A protein surface that mixes charged and nonpolar groups sets its partner two tasks at once: to cover the hydrocarbon and to leave no buried charge unanswered. Such a surface, largely helical, faced a nanobody on a SPOR domain-containing protein from Candidatus Schekmanbacteria. Every structure and every effect on binding described here was computed rather than measured.

Target sequence: MKNSYYTVKVAIFTISKFADSQYESLKKKGYDVYIETVGGFGRKKSYTVGVGEFKSKVEAEKIAETIRTMERLKAEVIDIRF

Starting nanobody sequence: QVQLQESGGGLVQAGGSLRLSCAVSGIRLIASDVYWYRQAPGKQRELVAIILSGGMIGYADSAKGRFTISRDNTKNTVYLQMDNLKPEDTAVYYCNAVDGDDEYWGQGTQVTVSS

The predicted pose of the binder on its target:
């Protein structure tokens, strides 16, 4: 069986402070938010703000709809395989 | 067997109030995320309010300041208090519950706001 889960990607920043700001805003509202640091070659980094870890695509899509509607942010459900 | 039953709709004058109820059976509401949607004639269904199992509450811009969602876990019921109603609030209101992969819908209750 596949090892996988769904998450909701909200934003990608190149400046850590902006990712931290969005994280704090969403966390204060009760979202299960996280920041993932993704480095390219060398030291160039980006910061992905995401919400949740879901076994269910249905649950993830509902949270994405919530974020789009209530927070007026982009939200995309991502299937994470490992 | 899971059932969601909305009630409390009706005809009301603009500026008035209604309280919608969503009575849930067959699952425990405390472990479910509950959403209120509405659909006006000729329009797409839109999300109005949410109350998540963890207690997080949210509202669409059209509902903020006028609608209040709440949950009574002992009665397994979610409420939508709607105040200062406007003609554009006229719609069928649906409750929707999500418990993992399982999604459940009520039959809807009509709300009609006259000018």
């Amino acid at each position: 069986m596949k090892n996988s889960y769904y998450t909701v990607k909200v934003a990608i920043f190149t400046i850590s402070k902006f990712a931290d700001s969005q994280y704090e805003s969403l966390k204060k509202k009760g979202y299960d938010v996280y920041i993932e640091t993704v480095g390219g070659f060398g030291r160039k980094k980006s910061y992905t703000v995401g919400v949740g870890e879901f076994k269910s695509k249905v649950e993830a899509e509902k949270i994405a709809e919530t974020i789009r509607t209530m927070e007026r942010l982009k939200a995309e459900v991502i299937d994470i395989r490992f | 067997q899971v059932q969601l039953q909305e009630s409390g709709g009706g005809l009301v004058q603009a500026g008035g109030s209604l309280r919608l109820s969503c009575a849930v059976s067959g699952i425990r509401l405390i472990a479910s995320d509950v959403y209120w949607y509405r659909q006006a004639p000729g329009k797409q269904r839109e999300l109005v309010a949410i109350i998540l199992s963890g207690g997080m509450i949210g509202y669409a811009d059209s509902a903020k300041g006028r609608f209040t969602i709440s949950r009574d876990n002992t009665k397994n019921t979610v409420y939508l208090q709607m105040d200062n109603l406007k003609p554009e609030d006229t719609a069928v209101y649906y409750c929707n519950a999500v418990d993992g992969d399982d999604e459940y819908w009520g039959q809807g209750t009509q709300v009609t706001v006259s000018s």

Numbering runs sequentially along each chain, not by an antibody scheme. Each variant was built on the best design so far, called the working design, and all edited residues belong to the binder.

The first edit put asparagine in place of Gly100, whose backbone in CDR3 hydrogen-bonded to target Ser56. Against the starting design, this variant lost on predicted affinity. It had no reliable binding pose, perhaps because the loop benefited from glycine's small size or flexibility.

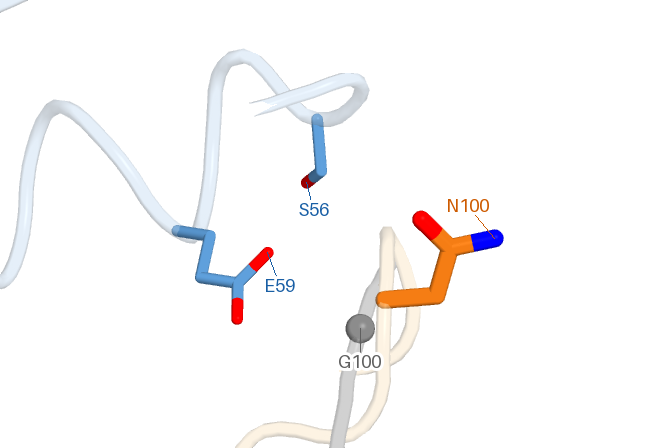
Asparagine in place of Gly100 near target Ser56 and Glu59, with the old side chain gray, the new orange and target residues blue. Dashes in these pictures mark polar contacts in a single prediction; a bond that most other predictions lack is treated as absent in the text.

In CDR2, arginine went in place of Gly58, which only grazed target Met70. This variant was expected to bind more tightly, and it became the working design. Arg58 packed against target Lys29 and Met70 and formed a salt bridge with Glu71, gains that apparently outweighed the nearby positive charge of Lys29.

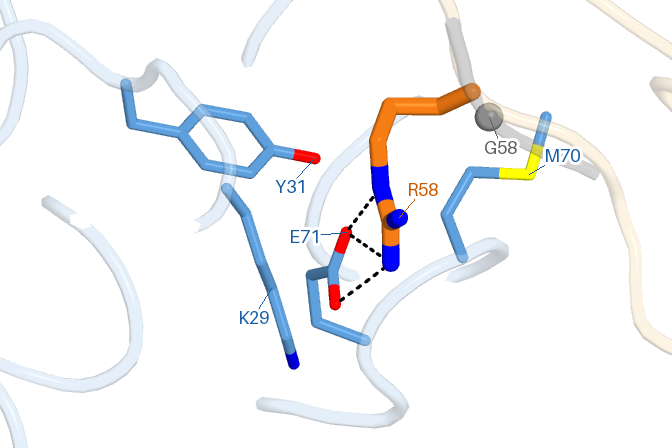
Arginine in place of Gly58, with target Lys29, Tyr31, Met70 and Glu71.

Phenylalanine in place of Tyr35, which lay against target Lys62, came with arginine in place of Tyr59, which brushed target Met70. Arginine in place of Gly100 and isoleucine in place of Asp101 altered two hydrogen-bond partners of target Ser56. As modelled, the combination appeared to impair binding. The first two positions kept their contacts, but both bonds to Ser56 vanished, a plausible cause.

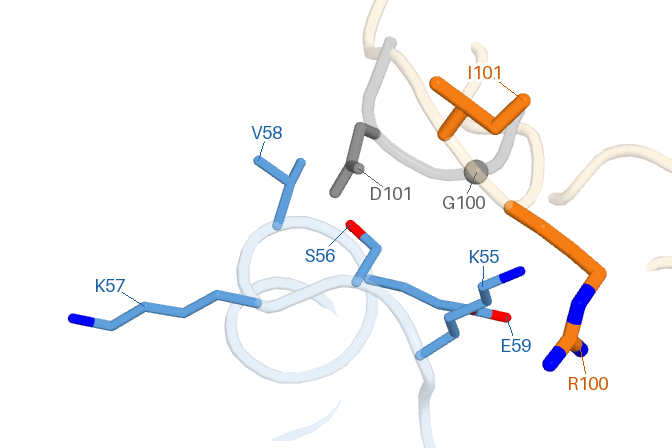
Arginine in place of Gly100 and isoleucine in place of Asp101, with target Lys55 through Glu59.

Phenylalanine in place of Tyr35 was also combined with methionine in place of Leu52, which packed on target Ile63, aspartate in place of Tyr59, and valine in place of Gly100. This variant was predicted to bind more weakly than the working design. Met52 still met Ile63, but the likelier trouble lay at target Ser56, which lost its backbone bond to position 100 and its packing with binder Asp101.

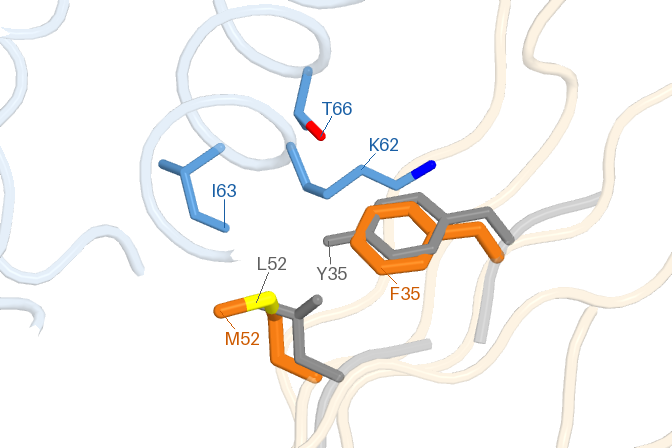
Phenylalanine in place of Tyr35 and methionine in place of Leu52, with target Lys62, Ile63 and Thr66.

Tryptophan was tried in place of Ile50, a CDR2 residue resting on target Thr66. Introducing it greatly decreased predicted affinity. No dependable pose emerged, suggesting that the indole was too bulky for the space against the helix.

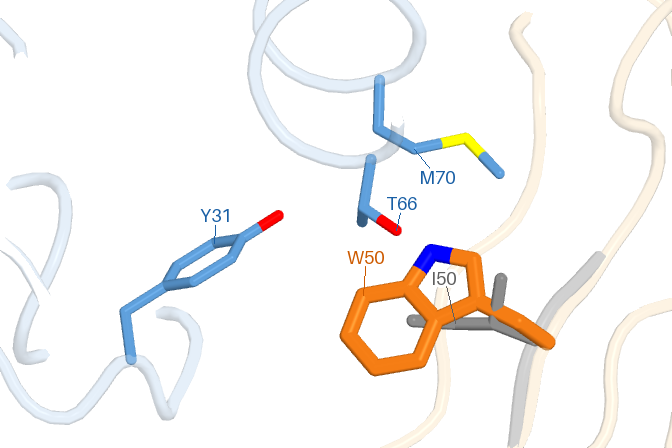
Tryptophan in place of Ile50, overlaid on the earlier pose, with target Tyr31, Thr66 and Met70.

Lysine in place of Ala31 and asparagine in place of Gly54 changed CDR1 and CDR2 positions that had no steady contact with the target. Against the working design, the variant won on predicted affinity, and both edits were kept. Neither new residue engaged the target consistently, so contacts did not explain the gain.

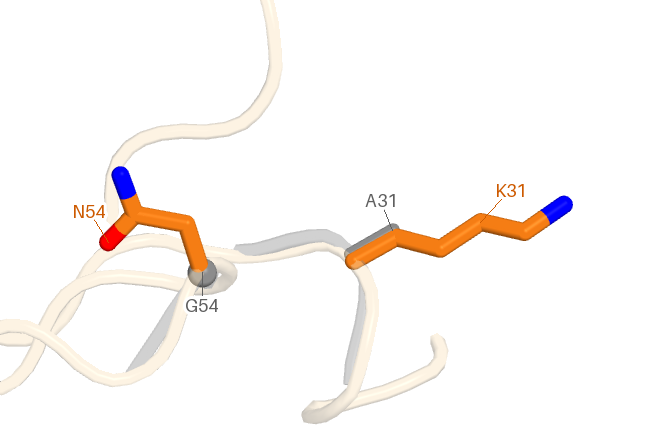
Lysine in place of Ala31 and asparagine in place of Gly54, with no target residue near enough to draw.

Tryptophan in place of Tyr35 and isoleucine in place of Val98 enlarged two neighbors of target Lys62. With them came tryptophan in place of Tyr59, beside target Met70, and glutamate in place of Asp101, bonded to target Ser56. The expected result was weaker binding than the working design's. Trp35 gained a hydrogen bond to target Thr66 and Ile98 reached target Val58, but the longer Glu101 lost the bond to Ser56. That loss may have mattered, though no edit was isolated.

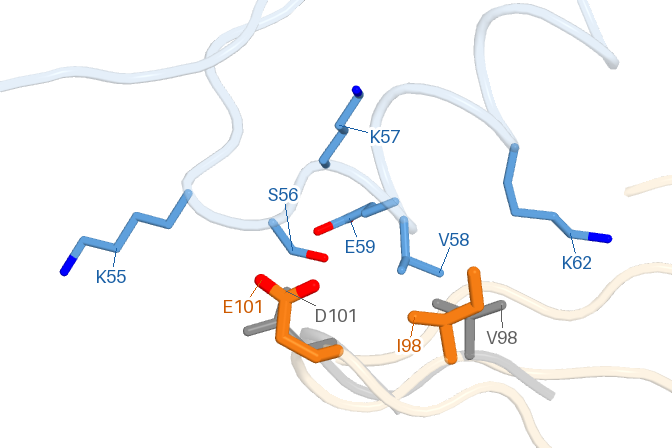
Glutamate in place of Asp101 and isoleucine in place of Val98, with target Lys55 through Glu59 and Lys62.

Tryptophan in place of Tyr35 returned alongside glycine in place of Asp33, which sat near the like charge of target Glu59. Serine in place of Ile30 and leucine in place of Asp99 changed residues without steady contacts. The modelled set appeared to enhance binding, and all four edits were carried forward. Trp35 packed on target Lys62 and again bonded to Thr66, while Gly33 removed a probable repulsion. Either could have helped, and the credit could not be divided.

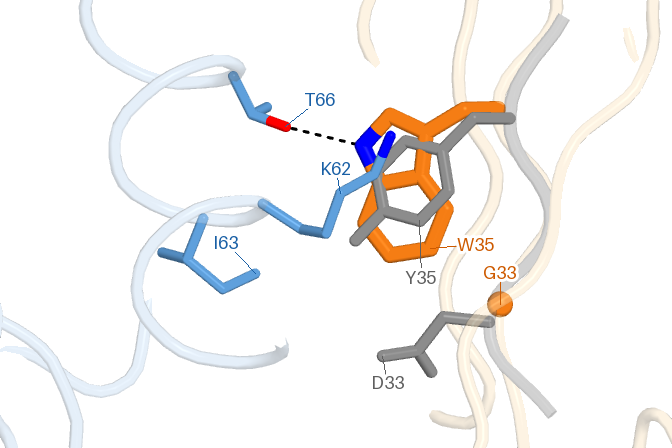
Tryptophan in place of Tyr35 and glycine in place of Asp33, with target Lys62, Ile63 and Thr66.

Another variant carried phenylalanine in place of Ile50, serine in place of Arg58, asparagine in place of Gly100, and aspartate in place of Glu103. The old residues had, respectively, packed on target Thr66 and Met70, paired with Glu71, bonded to Ser56 and paired with Lys62. Predicted binding was far weaker than the working design's. No trustworthy pose was found, perhaps because so many anchors were disturbed together.

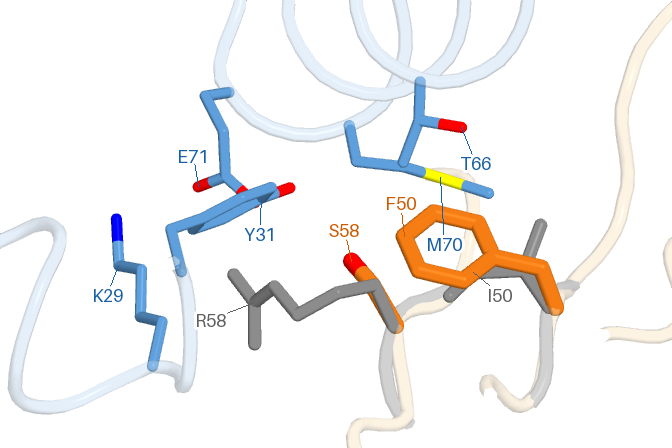
Serine in place of Arg58 and phenylalanine in place of Ile50, overlaid on the earlier pose, with target Lys29, Tyr31, Thr66, Met70 and Glu71.

Alanine in place of Arg58 and phenylalanine in place of Glu103 changed the partners of target Glu71 and Lys62. They accompanied histidine in place of Tyr59, near target Met70, and glutamate in place of Asp101, at target Ser56. Introducing these edits sharply decreased predicted affinity. Both salt bridges and the side-chain bond to Ser56 disappeared, and Phe103's packing on target Val58 and Lys62 was apparently poor compensation.

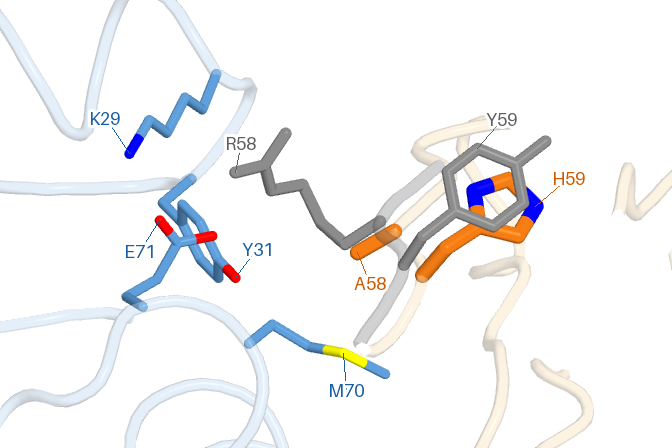
Alanine in place of Arg58 and histidine in place of Tyr59, with target Lys29, Tyr31, Met70 and Glu71.

Glutamine went in place of Trp35, which touched target Lys62 and Thr66. Against the working design, this variant lost heavily on predicted affinity. Gln35 still met Lys62 but made no bond to Thr66, and binder Leu47 slipped off target Thr69. The rigid indole probably supplied both a broad face for the lysine chain and a well-placed hydrogen-bond donor.

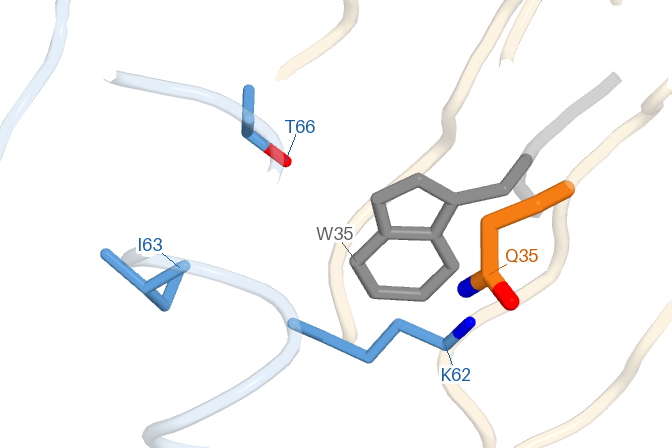
Glutamine in place of Trp35, with target Lys62, Ile63 and Thr66.

Asparagine was tried in place of Arg58, which spanned target Lys29, Met70 and Glu71. Compared with the working design, the variant was expected to bind more weakly. Asn58 kept Met70 and hydrogen-bonded to Glu71 but no longer packed on Lys29, suggesting that a short, neutral amide could not match arginine's reach and charge.

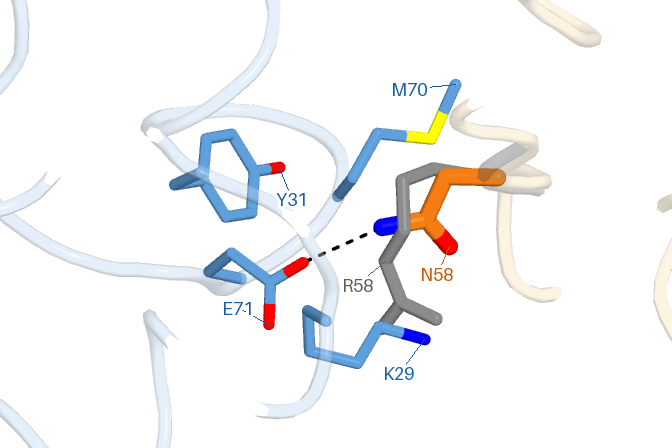
Asparagine in place of Arg58, with target Lys29, Tyr31, Met70 and Glu71.

Prolines in place of Ile50 and Leu52 altered the residues covering target Thr66, Met70 and Ile63. They came with leucine in place of Val98, which packed on target Val58, Glu59 and Lys62, and lysine in place of Gly100, at target Ser56. In the model, binding appeared severely impaired. The pose was uncertain; the prolines may have distorted the CDR2 strand, although the CDR3 edits could also have contributed.

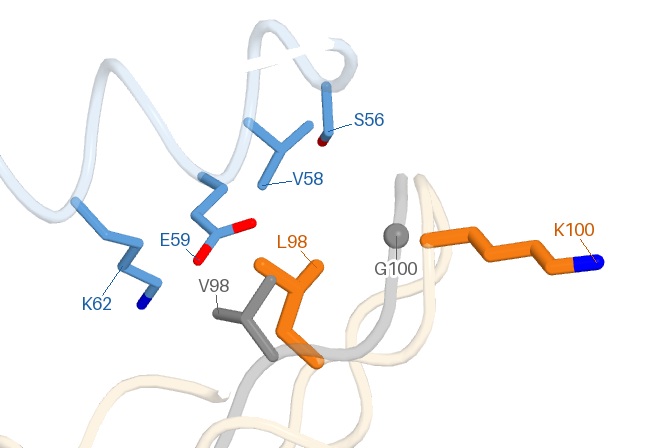
Leucine in place of Val98 and lysine in place of Gly100, with target Ser56, Val58, Glu59 and Lys62.

Tyrosine in place of Met56, which lay across target Lys29, Gly30 and Tyr31, was paired with arginine in place of Gly100. This variant was predicted to show much weaker binding. Tyr56 lost Tyr31, while Arg100 kept the backbone bond to target Ser56 and binder Asn54 gained one to target Gly30. A stiff ring may have fitted less well than flexible methionine, but losing glycine was also suspect.

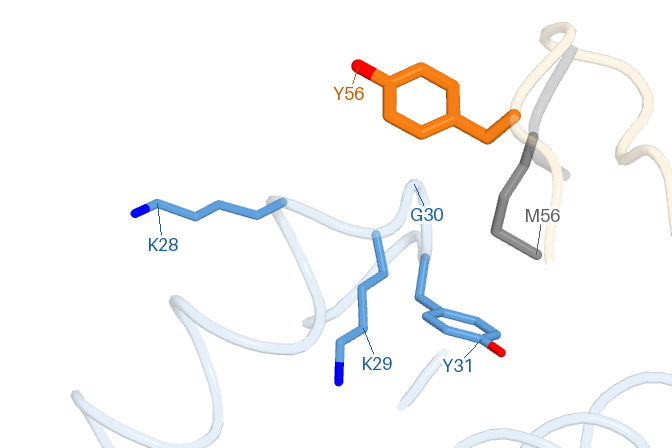
Tyrosine in place of Met56, with target Lys28, Lys29, Gly30 and Tyr31.

Lysine in place of Arg58, the partner of target Glu71, came with asparagine in place of Gly100, the partner of target Ser56. Introducing the pair decreased predicted affinity. Both interactions survived, and Lys58 added contacts with target Tyr31 and the Lys29 backbone, though binder Met56 left Lys29. Because Asn100 had already lost on its own, lysine could not be clearly blamed.

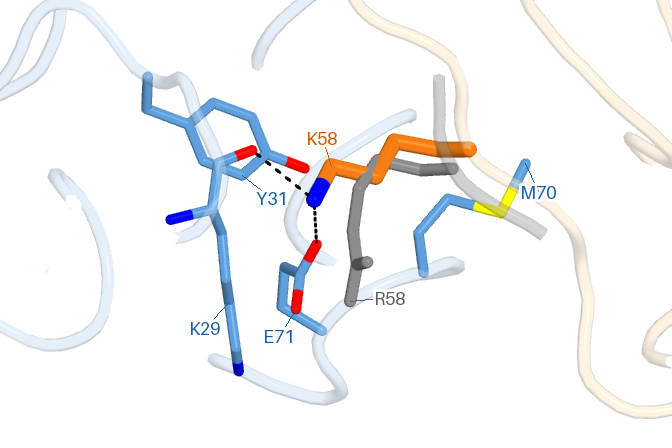
Lysine in place of Arg58, with target Lys29, Tyr31, Met70 and Glu71.

Isoleucine in place of Arg58 put a branched hydrocarbon where arginine had met target Lys29, Met70 and Glu71. Against the working design, it lost on predicted affinity. Ile58 packed instead on target Gly30 and Tyr31, while binder Trp35 and Tyr37 lost their bonds to target Thr66 and Glu65. The nanobody seemed to have shifted, giving up polar contacts for new packing.

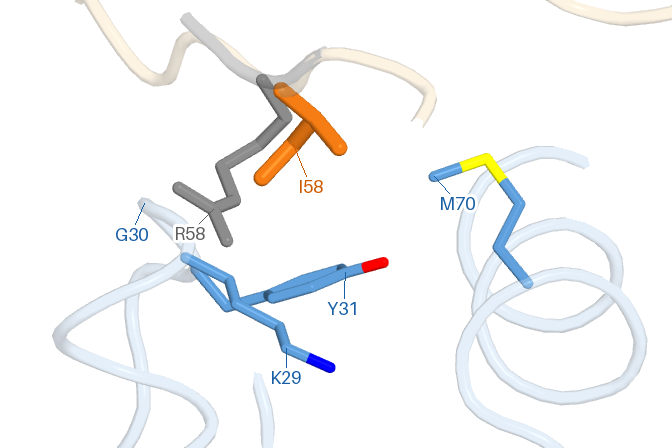
Isoleucine in place of Arg58, the old binder overlaid on the new pose, with target Lys29, Gly30, Tyr31 and Met70.

Alanine in place of Arg58 was combined with tyrosine in place of Asn96, which hydrogen-bonded to target Lys62. Binding was expected to be looser than with the working design. Ala58 retained only target Met70. Tyr96 packed on Lys62 but may have crowded its neighbors, since binder Val98 lost its packing there and Glu103 its salt bridge.

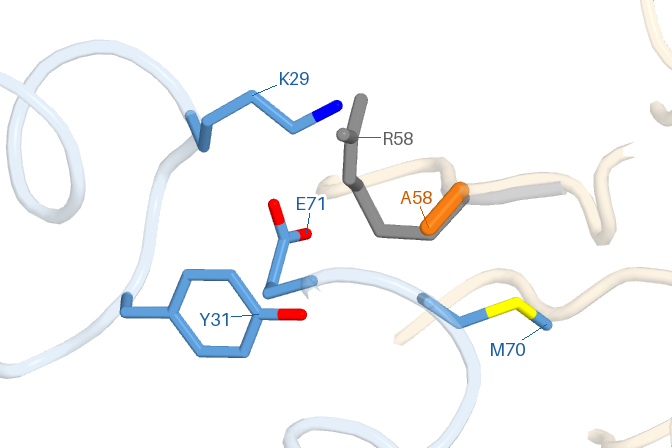
Alanine in place of Arg58, with target Lys29, Tyr31, Met70 and Glu71.

The best design overall was therefore the eighth variant, carrying Ser30, Lys31, Gly33, Trp35, Asn54, Arg58 and Leu99. It was predicted to bind far better than the starting nanobody, through a confidently modelled interface.

Final nanobody sequence: QVQLQESGGGLVQAGGSLRLSCAVSGIRLSKSGVWWYRQAPGKQRELVAIILSNGMIRYADSAKGRFTISRDNTKNTVYLQMDNLKPEDTAVYYCNAVLGDDEYWGQGTQVTVSS

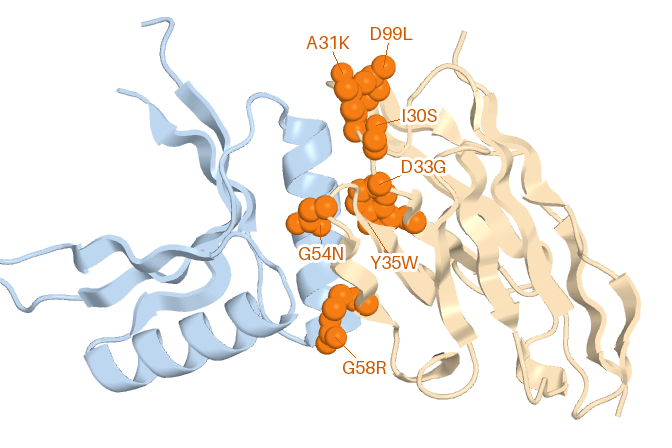
The final complex, target pale blue and binder pale orange, with side chains that differ from the start as orange spheres.

The predictions favored a binder that surrounded target Lys62, covering its chain with Trp35 and Val98 and answering its charge with Tyr37, Asn96 and Glu103. Target Ile63, Thr66, Thr69 and Met70 were covered by the moderate aliphatic side chains of binder Leu47, Ile50 and Leu52. Around the edges, the model preferred a long, positive arginine at 58 for target Glu71, and the best design retained flexible Met56 across the Lys29 to Tyr31 stretch, Asp61 against target Arg72, and Gly100 and Asp101 at target Ser56. The predictions argued against bulk at 50, a short or uncharged residue at 58, glutamine at 35 and replacement of Gly100. More tentatively, since these edits came only in groups, they discouraged an acid near target Glu59, prolines in the CDR2 strand, and trading the polar partners of Lys62 for aromatic rings.